# Minibinder design against a Tulasnella DRBM domain-containing protein

The target is the DRBM domain-containing protein from Tulasnella sp. JGI-2019a.

Target sequence, which may be one domain of the protein: MSQDLIKRYAVTLNNHKQKGRVDFTTVQVPDGLRHKESWTVTIKFTYARNADNEEVAPFFEVGHGATKGKALTAASFLALRTLGYIPPNTHEPESEGEIS

Starting minibinder sequence: DESILEFLLEAVKFQFARLIRYLKKGDDEEMRKAFKKILRLLIIAKSYAKTEEEKEKYNAEKNKIKDFLKENNSDLYKEFIEKLEKQ

Structure prediction before any mutation:
């Protein structure tokens, strides 16, 4: 298992954007806990091509985690899996330093 | 220039369409995933609905989903009320 899976998913999604395969906007918000850091990242895909190079309808992915980076990685993972760039049965990533 | 509230409510509408689709298909796992995302998004969106107009938009979307659940899935309806309108 890759030691940098958290970095790979968000970076990989951004690489697809740079290559013109996806276009998206992101909202990152704290999710209501005053004394405990928690984040939700929502990504709206306005354009995307899947792993078979087929254009898909616009969609949203929602990820959450204890930090912004973990939440972004979770949302990015879900997007990559939805688009077929990673296998459909791949386990959701564990955040760096987190035990599931 | 889309506001955070409008972005979040658009995401709620997307997840609601998924919820309806999977409920009709009997895909309980995917239905519950969509439902959990709806709950999280609505909890977050409430804090971004500040003006009366924004609160009306938020409540209109929340009530549409509530009414659907009341008619179509009493277990999800109960959880919706518990998480969003009580305690």
């Amino acid at each position: 298992m890759s030691q940098d899976l958290i970095k790979r998913y968000a970076v990989t999604l951004n690489n697809h954007k740079q290559k013109g395969r996806v276009d998206f906007t992101t909202v990152q918000v704290p999710d209501g806990l005053r004394h405990k850091e928690s984040w939700t990242v929502t990504i709206k895909f306005t354009y995307a091509r899947n792993a078979d190079n087929e254009e898909v309808a616009p969609f949203f992915e929602v990820g959450h985690g204890a930090t912004k980076g973990k939440a972004l990685t979770a949302a990015s993972f879900l997007a990559l899996r939805t688009l077929g760039y990673i296998p459909p049965n791949t386990h959701e990533p564990e955040s760096e330093g987190e035990i599931s | 220039d889309e506001s955070i509230l409008e972005f979040l409510l658009e995401a709620v509408k997307f997840q609601f369409a998924r919820l309806i689709r999977y409920l009709k298909k009997g895909d309980d796992e995917e239905m519950r995933k969509a439902f959990k995302k709806i709950l999280r998004l609505l909890i977050i969106a409430k804090s971004y609905a500040k003006t009366e107009e924004e609160k009306e938009k938020y409540n209109a979307e929340k009530n549409k989903i509530k009414d659907f659940l009341k008619e179509n899935n009493s277990d999800l309806y109960k959880e919706f009320i518990e998480k969003l309108e009580k305690q």

The structures and binding changes described here come from computer prediction, not laboratory measurement.

## Helices 1 and 2 against the target's strands

Step 1 makes F7L/F14E in binder helix 1. Phe7 lies against target Val27, Thr42, Lys44 and Phe60, and Phe14 against target Phe59 and Phe60. Applied to the parent sequence (the best design so far), the pair is predicted to disfavor binding strongly and is dropped. Leu7 no longer reaches target Lys44. Glu14 keeps its neighbors and, like binder Arg18, hydrogen bonds to the backbone of target Phe60, while Arg18 also pairs with target Glu61. These polar contacts apparently cannot make up for the lost rings, though the two mutations' effects cannot be separated here.

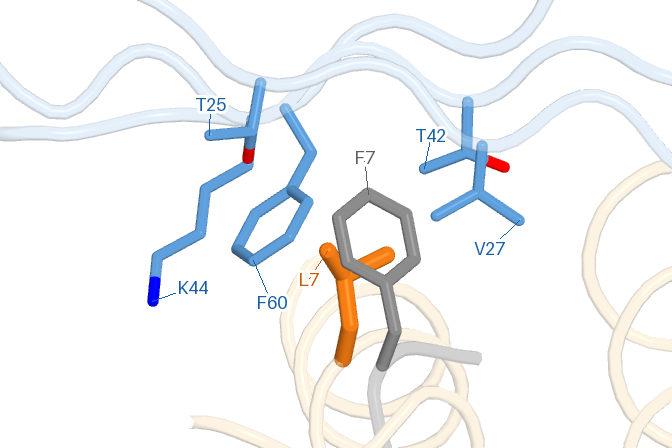
F7L beside target Val27, Thr42, Lys44 and Phe60, with the old side chain gray, the new one orange and target residues blue. Each close-up shows one of several predicted models, with close polar atoms joined by dashes; the text follows the consensus of the predictions, so the two can differ.

Step 2 makes R40Y in helix 2. Binder Arg40 forms a salt bridge with target Asp31, rests against Thr40 and His64, and hydrogen bonds to that histidine. The mutation leaves the modelled hold on the target looser, so Arg40 stays. Tyr40 touches target Leu33, His64 and Ile99, and binder Phe7 picks up target Thr25. A neutral ring cannot supply the charge that complements Asp31, which probably explains the loss.

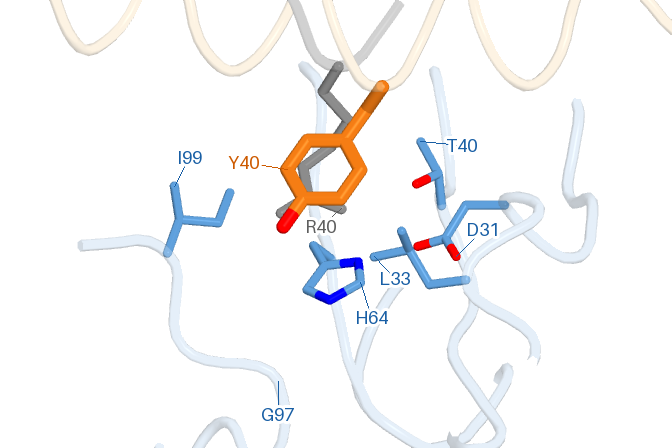
R40Y with target Asp31, Leu33, Thr40, His64 and Ile99.

Step 3 makes L41F, at a binder leucine that sits against target Val62. Think of it as a large predicted downgrade, and one that is not kept. The variant cannot be placed reliably on the target, so its contacts are unknown. The space beside Val62 may be too tight for a rigid ring.

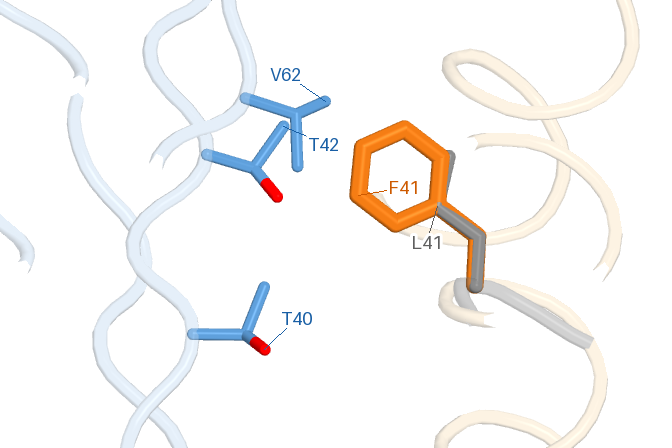
L41F, laid onto the parent sequence's pose, with target Thr40, Thr42 and Val62.

## The periphery at helices 3 and 4

Step 4 makes E53K/E79K, in binder helices 3 and 4 respectively. Neither glutamate touches the target consistently. In this variant, the predicted bond with the target is stronger, and it becomes the parent sequence. Neither lysine finds a lasting partner, although binder Arg18 gains a salt bridge with target Glu61. Direct contacts do not explain the improvement. A more positive binder may suit the target's acidic residues at a distance, but neither mutation can be credited alone.

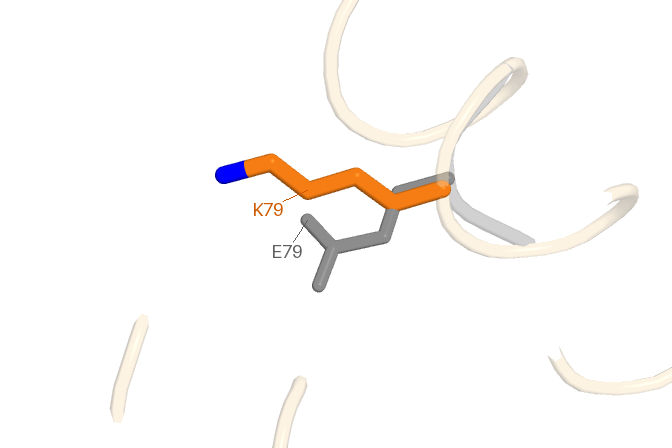
E79K, with no target residue near enough to be drawn.

## The patch around target Phe60 and its flanks

Step 5 makes F7L/R18Q. Binder Phe7 spans target Val27, Thr42, Lys44 and Phe60, and binder Arg18 pairs with target Glu61. Predicted affinity is greatly reduced, and the pair is discarded. Leu7 keeps only Val27 and Thr42, and Gln18 has no stable partner. Lost packing, the lost salt bridge or both could be responsible.

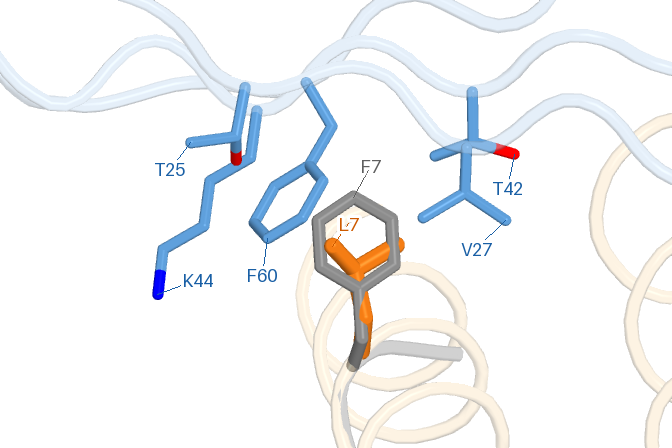
F7L with target Thr25, Val27, Thr42, Lys44 and Phe60.

Step 6 makes E2I/K36R. Binder Glu2, in a loop, forms a salt bridge with target Lys44, while binder Lys36, in helix 2, only grazes target Ile99 and Ser100. Applied to the parent sequence, the mutations are predicted to disfavor binding and are not adopted. Ile2 loses touch with the target, and Arg36 settles against Ile99. Binder Phe7 adds target Thr25, and binder Lys37 pairs with target Glu61. Losing the Glu2 salt bridge may outweigh these gains, but Arg36 could also contribute to the decline.

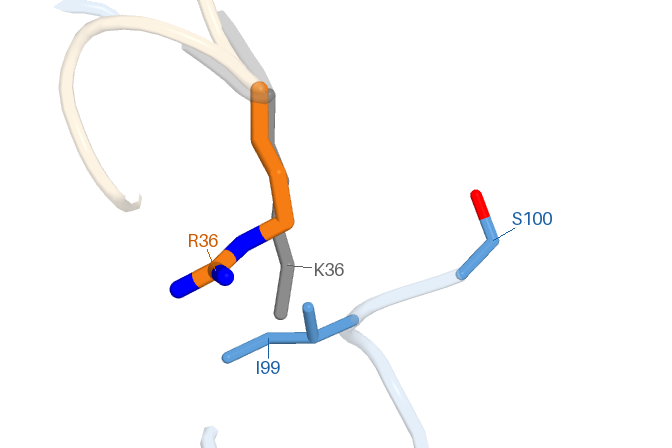
K36R beside target Ile99 and Ser100.

Step 7 makes F7L alone, removing the binder ring that meets target Val27, Thr42, Lys44 and Phe60. It leaves the computed hold on the target much looser, and Phe7 stays. Leu7 retains Val27 and Thr42 but misses Lys44 and Phe60. Since leucine is also hydrophobic, its shape is the likely problem. F7L could thus account for the losses in steps 1 and 5, which therefore say little about F14E or R18Q.

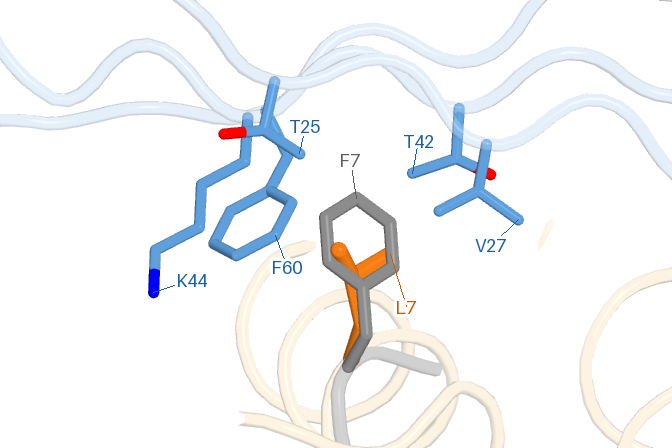
F7L among target Val27, Thr42, Lys44 and Phe60.

Step 8 makes A11I in helix 1, where the methyl group of binder Ala11 meets target Phe60. This is a major downgrade to predicted binding, and the parent sequence stands. No dependable bound arrangement emerges for the variant. Alanine plausibly lets the helix lie close to the target's strands, whereas a bulkier, branched side chain would push it away.

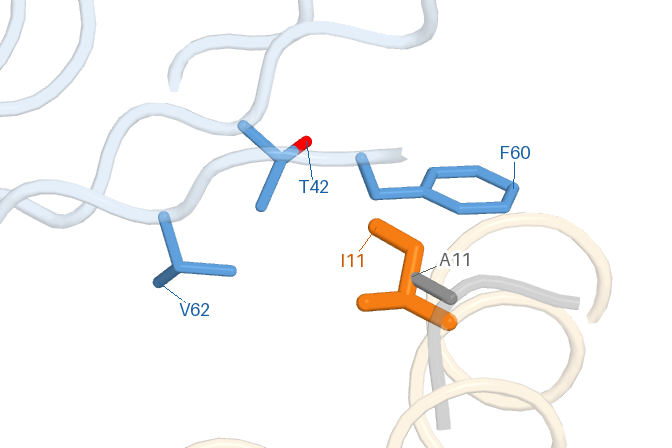
A11I with target Thr42, Phe60 and Val62.

Step 9 makes F14Q/L41E. Binder Phe14 leans on target Phe59 and Phe60, and binder Leu41 on target Val62. The variant's modelled bond with the target is far weaker than the parent sequence's, so it is set aside. Both new residues keep those neighbors, with Gln14 hydrogen bonding to the backbone of target Phe60 and Glu41 to target Thr42. Binder Arg18 also bonds to that backbone, binder Lys33 trades its closeness to target Arg81 for a salt bridge with target Glu92, and binder Arg40 leaves target Thr40. Stripping water from polar groups to place them on a nonpolar surface probably costs more than the new bonds repay, though either mutation could dominate.

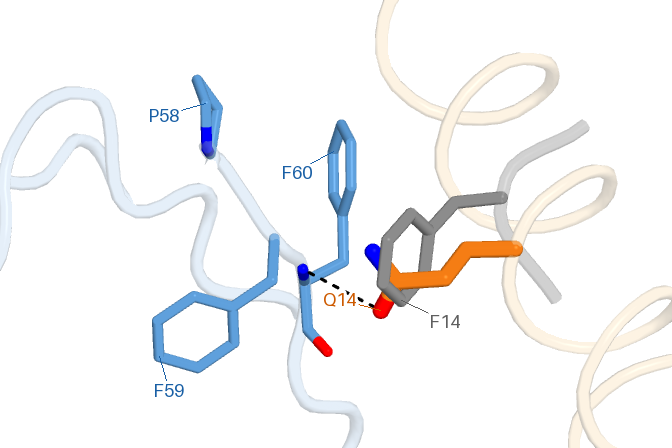
F14Q with target Pro58, Phe59 and Phe60.

Step 10 makes F7Q, putting an amide where the binder's ring covers target Val27, Thr42, Lys44 and Phe60. Expected affinity is sharply reduced, and the mutation is dropped. Gln7 touches Val27 and hydrogen bonds to target Thr25 and Thr42. Binder Ala11 also reaches Thr42, and binder Lys33 moves away from the like charge of target Arg81. Even with hydrogen bonds available, a polar side chain seems poorly suited to this partly hydrophobic site.

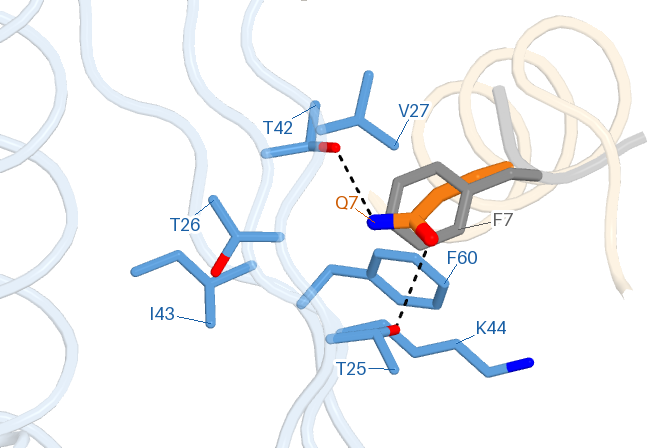
F7Q with target Thr25, Val27, Thr42, Lys44 and Phe60.

Step 11 makes F7I, again replacing the binder ring that contacts target Val27, Thr42, Lys44 and Phe60. Applied to the parent sequence, it is predicted to be roughly binding-neutral, and Phe7 is retained. Ile7 touches only Val27, and binder Arg40 loses its packing against target Thr40. The contacts do not explain why isoleucine is tolerated when leucine is not. Its branching near the backbone may fit the site differently, and an aromatic ring is evidently not essential in these predictions.

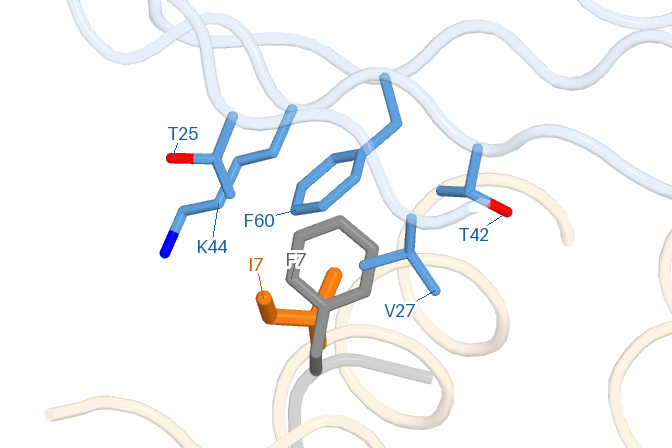
F7I with target Thr25, Val27, Thr42, Lys44 and Phe60.

Step 12 makes F14M/R18L. Binder Phe14 clusters with target Phe59 and Phe60, and binder Arg18 bridges to target Glu61. The pair leaves the predicted hold on the target far looser and is not carried forward. Met14 still contacts the phenylalanines, but Leu18 makes no persistent contact. A flexible methionine may pack less well than a ring, or the missing salt bridge may matter more.

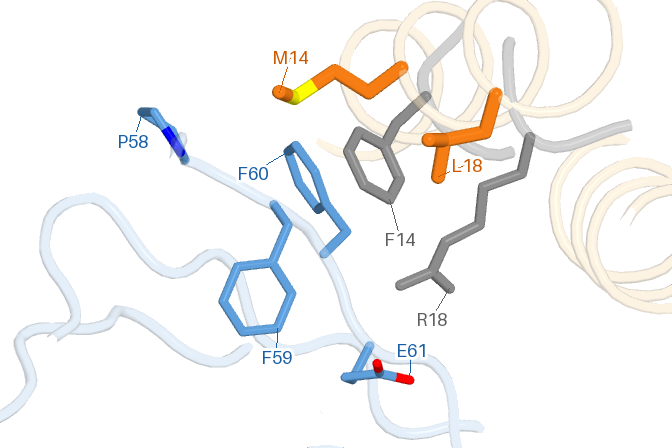
F14M/R18L with target Pro58, Phe59, Phe60 and Glu61.

Step 13 makes F14I/I44H. Binder Phe14 adjoins target Phe59 and Phe60, while binder Ile44, in helix 2, sits among target Val29, Asp31 and Thr40. Think of the pair as a steep downgrade to computed binding, with the parent sequence unchanged. The variant's placement is too uncertain to assign contacts. Both helices may lose hydrophobic fit, one by giving up a flat ring and the other by gaining a polar one, but neither effect is isolated.

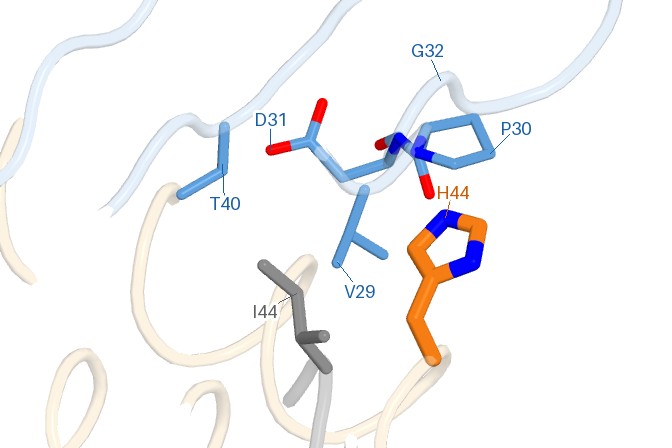
I44H with target Val29, Pro30, Asp31, Gly32 and Thr40.

## Helix 2 and the target's loops

Step 14 makes K36Q, at the binder lysine that brushes target Ile99 and Ser100. In this variant, the bond with the target is predicted to be stronger, and it becomes the parent sequence. Gln36 lies against target Glu98 and Ile99 and hydrogen bonds to the Ile99 backbone. Binder Lys33 gains a salt bridge with target Glu92, and binder Lys79, introduced in step 4, now hydrogen bonds to the backbone of target Ser100. An amide is a good partner for exposed backbone, and here it probably helps settle the target's C-terminal tail against the binder.

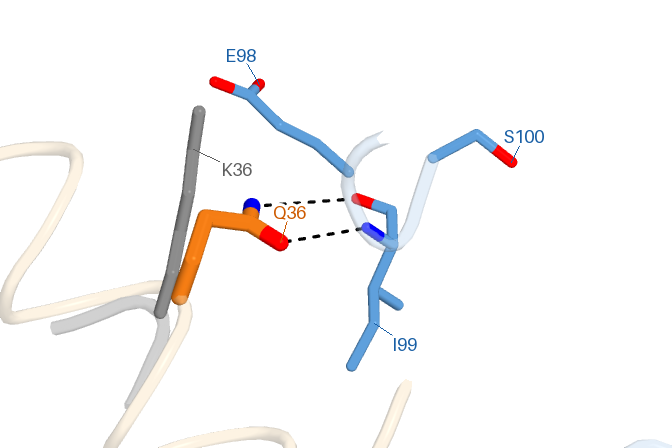
K36Q with target Glu98, Ile99 and Ser100.

Step 15 makes K37R/K83V. Binder Lys37 touches target Val62, and binder Lys83, in helix 4, touches target Ile99. Predicted affinity is essentially unchanged, so both lysines stay. Arg37 and Val83 keep the same partners. Binder Arg40 gains a hydrogen bond to target His64 but leaves target Thr40, and binder Glu30 comes near the like charge of target Glu92. The replacements may offer equivalent nonpolar surface, or gains and losses may cancel.

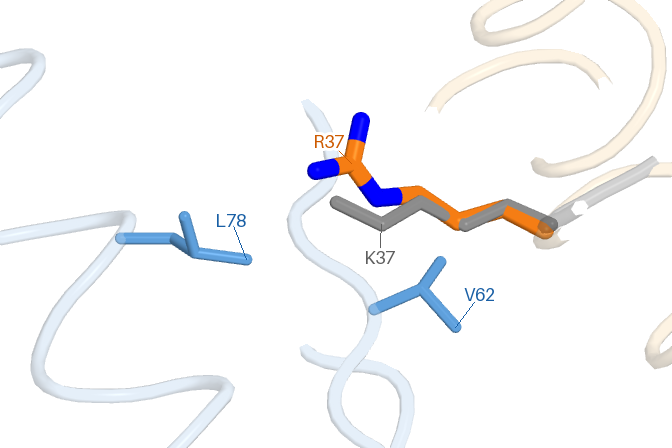
K37R with target Val62 and Leu78.

Step 16 makes S47K in helix 2, where binder Ser47 has no regular contact with the target. Applied to the parent sequence, the mutation is about neutral for modelled binding and is not kept. Lys47 hydrogen bonds to the backbone of target Asp31, while binder Lys33 loses its salt bridge with target Glu92. The new bond may be worth little at the interface edge, or the lost one may offset it.

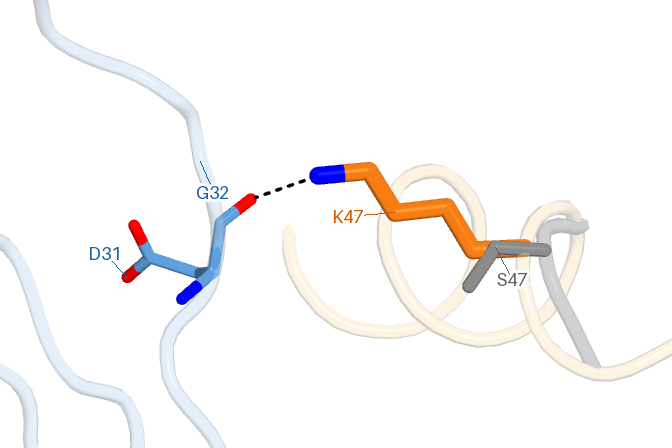
S47K with target Asp31 and Gly32.

## The interface as a whole

The best design carries K36Q/E53K/E79K. It is predicted to bind far better than the starting design, and its interface is modelled with confidence.

Final sequence: DESILEFLLEAVKFQFARLIRYLKKGDDEEMRKAFQKILRLLIIAKSYAKTEKEKEKYNAEKNKIKDFLKENNSDLYKKFIEKLEKQ

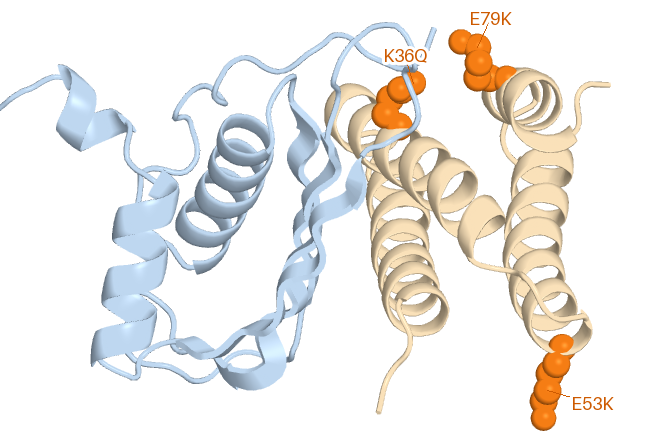
The final complex, with the target pale blue, the binder pale orange and the K36Q/E53K/E79K side chains as orange spheres.

The predictions favor a closely fitted hydrophobic center on the target's strands. Binder Phe7, Ala11 and Phe14 surround target Phe60, binder Leu41 meets target Val62, and binder Ile44 and Tyr48 cover target Val29. Position 7 accepts phenylalanine or isoleucine, position 11 favors the small alanine, and position 41 favors leucine over phenylalanine. Phe14 and Ile44 look worth keeping, although they are only changed alongside other residues.

Around that center, the predictions favor complementary charges: binder Arg40 for target Asp31, binder Arg18 for target Glu61, and binder Glu2 and Glu10 for target Lys44. Of these, only Arg40 is tested alone. The predicted gains come from the periphery, with glutamine at binder position 36 to engage the target's tail and lysines at 53 and 79 taken together. The changes to avoid are leucine or glutamine at 7, extra bulk at 11 or 41, tyrosine at 40, and trading central hydrophobic residues for polar ones, even when they add hydrogen bonds.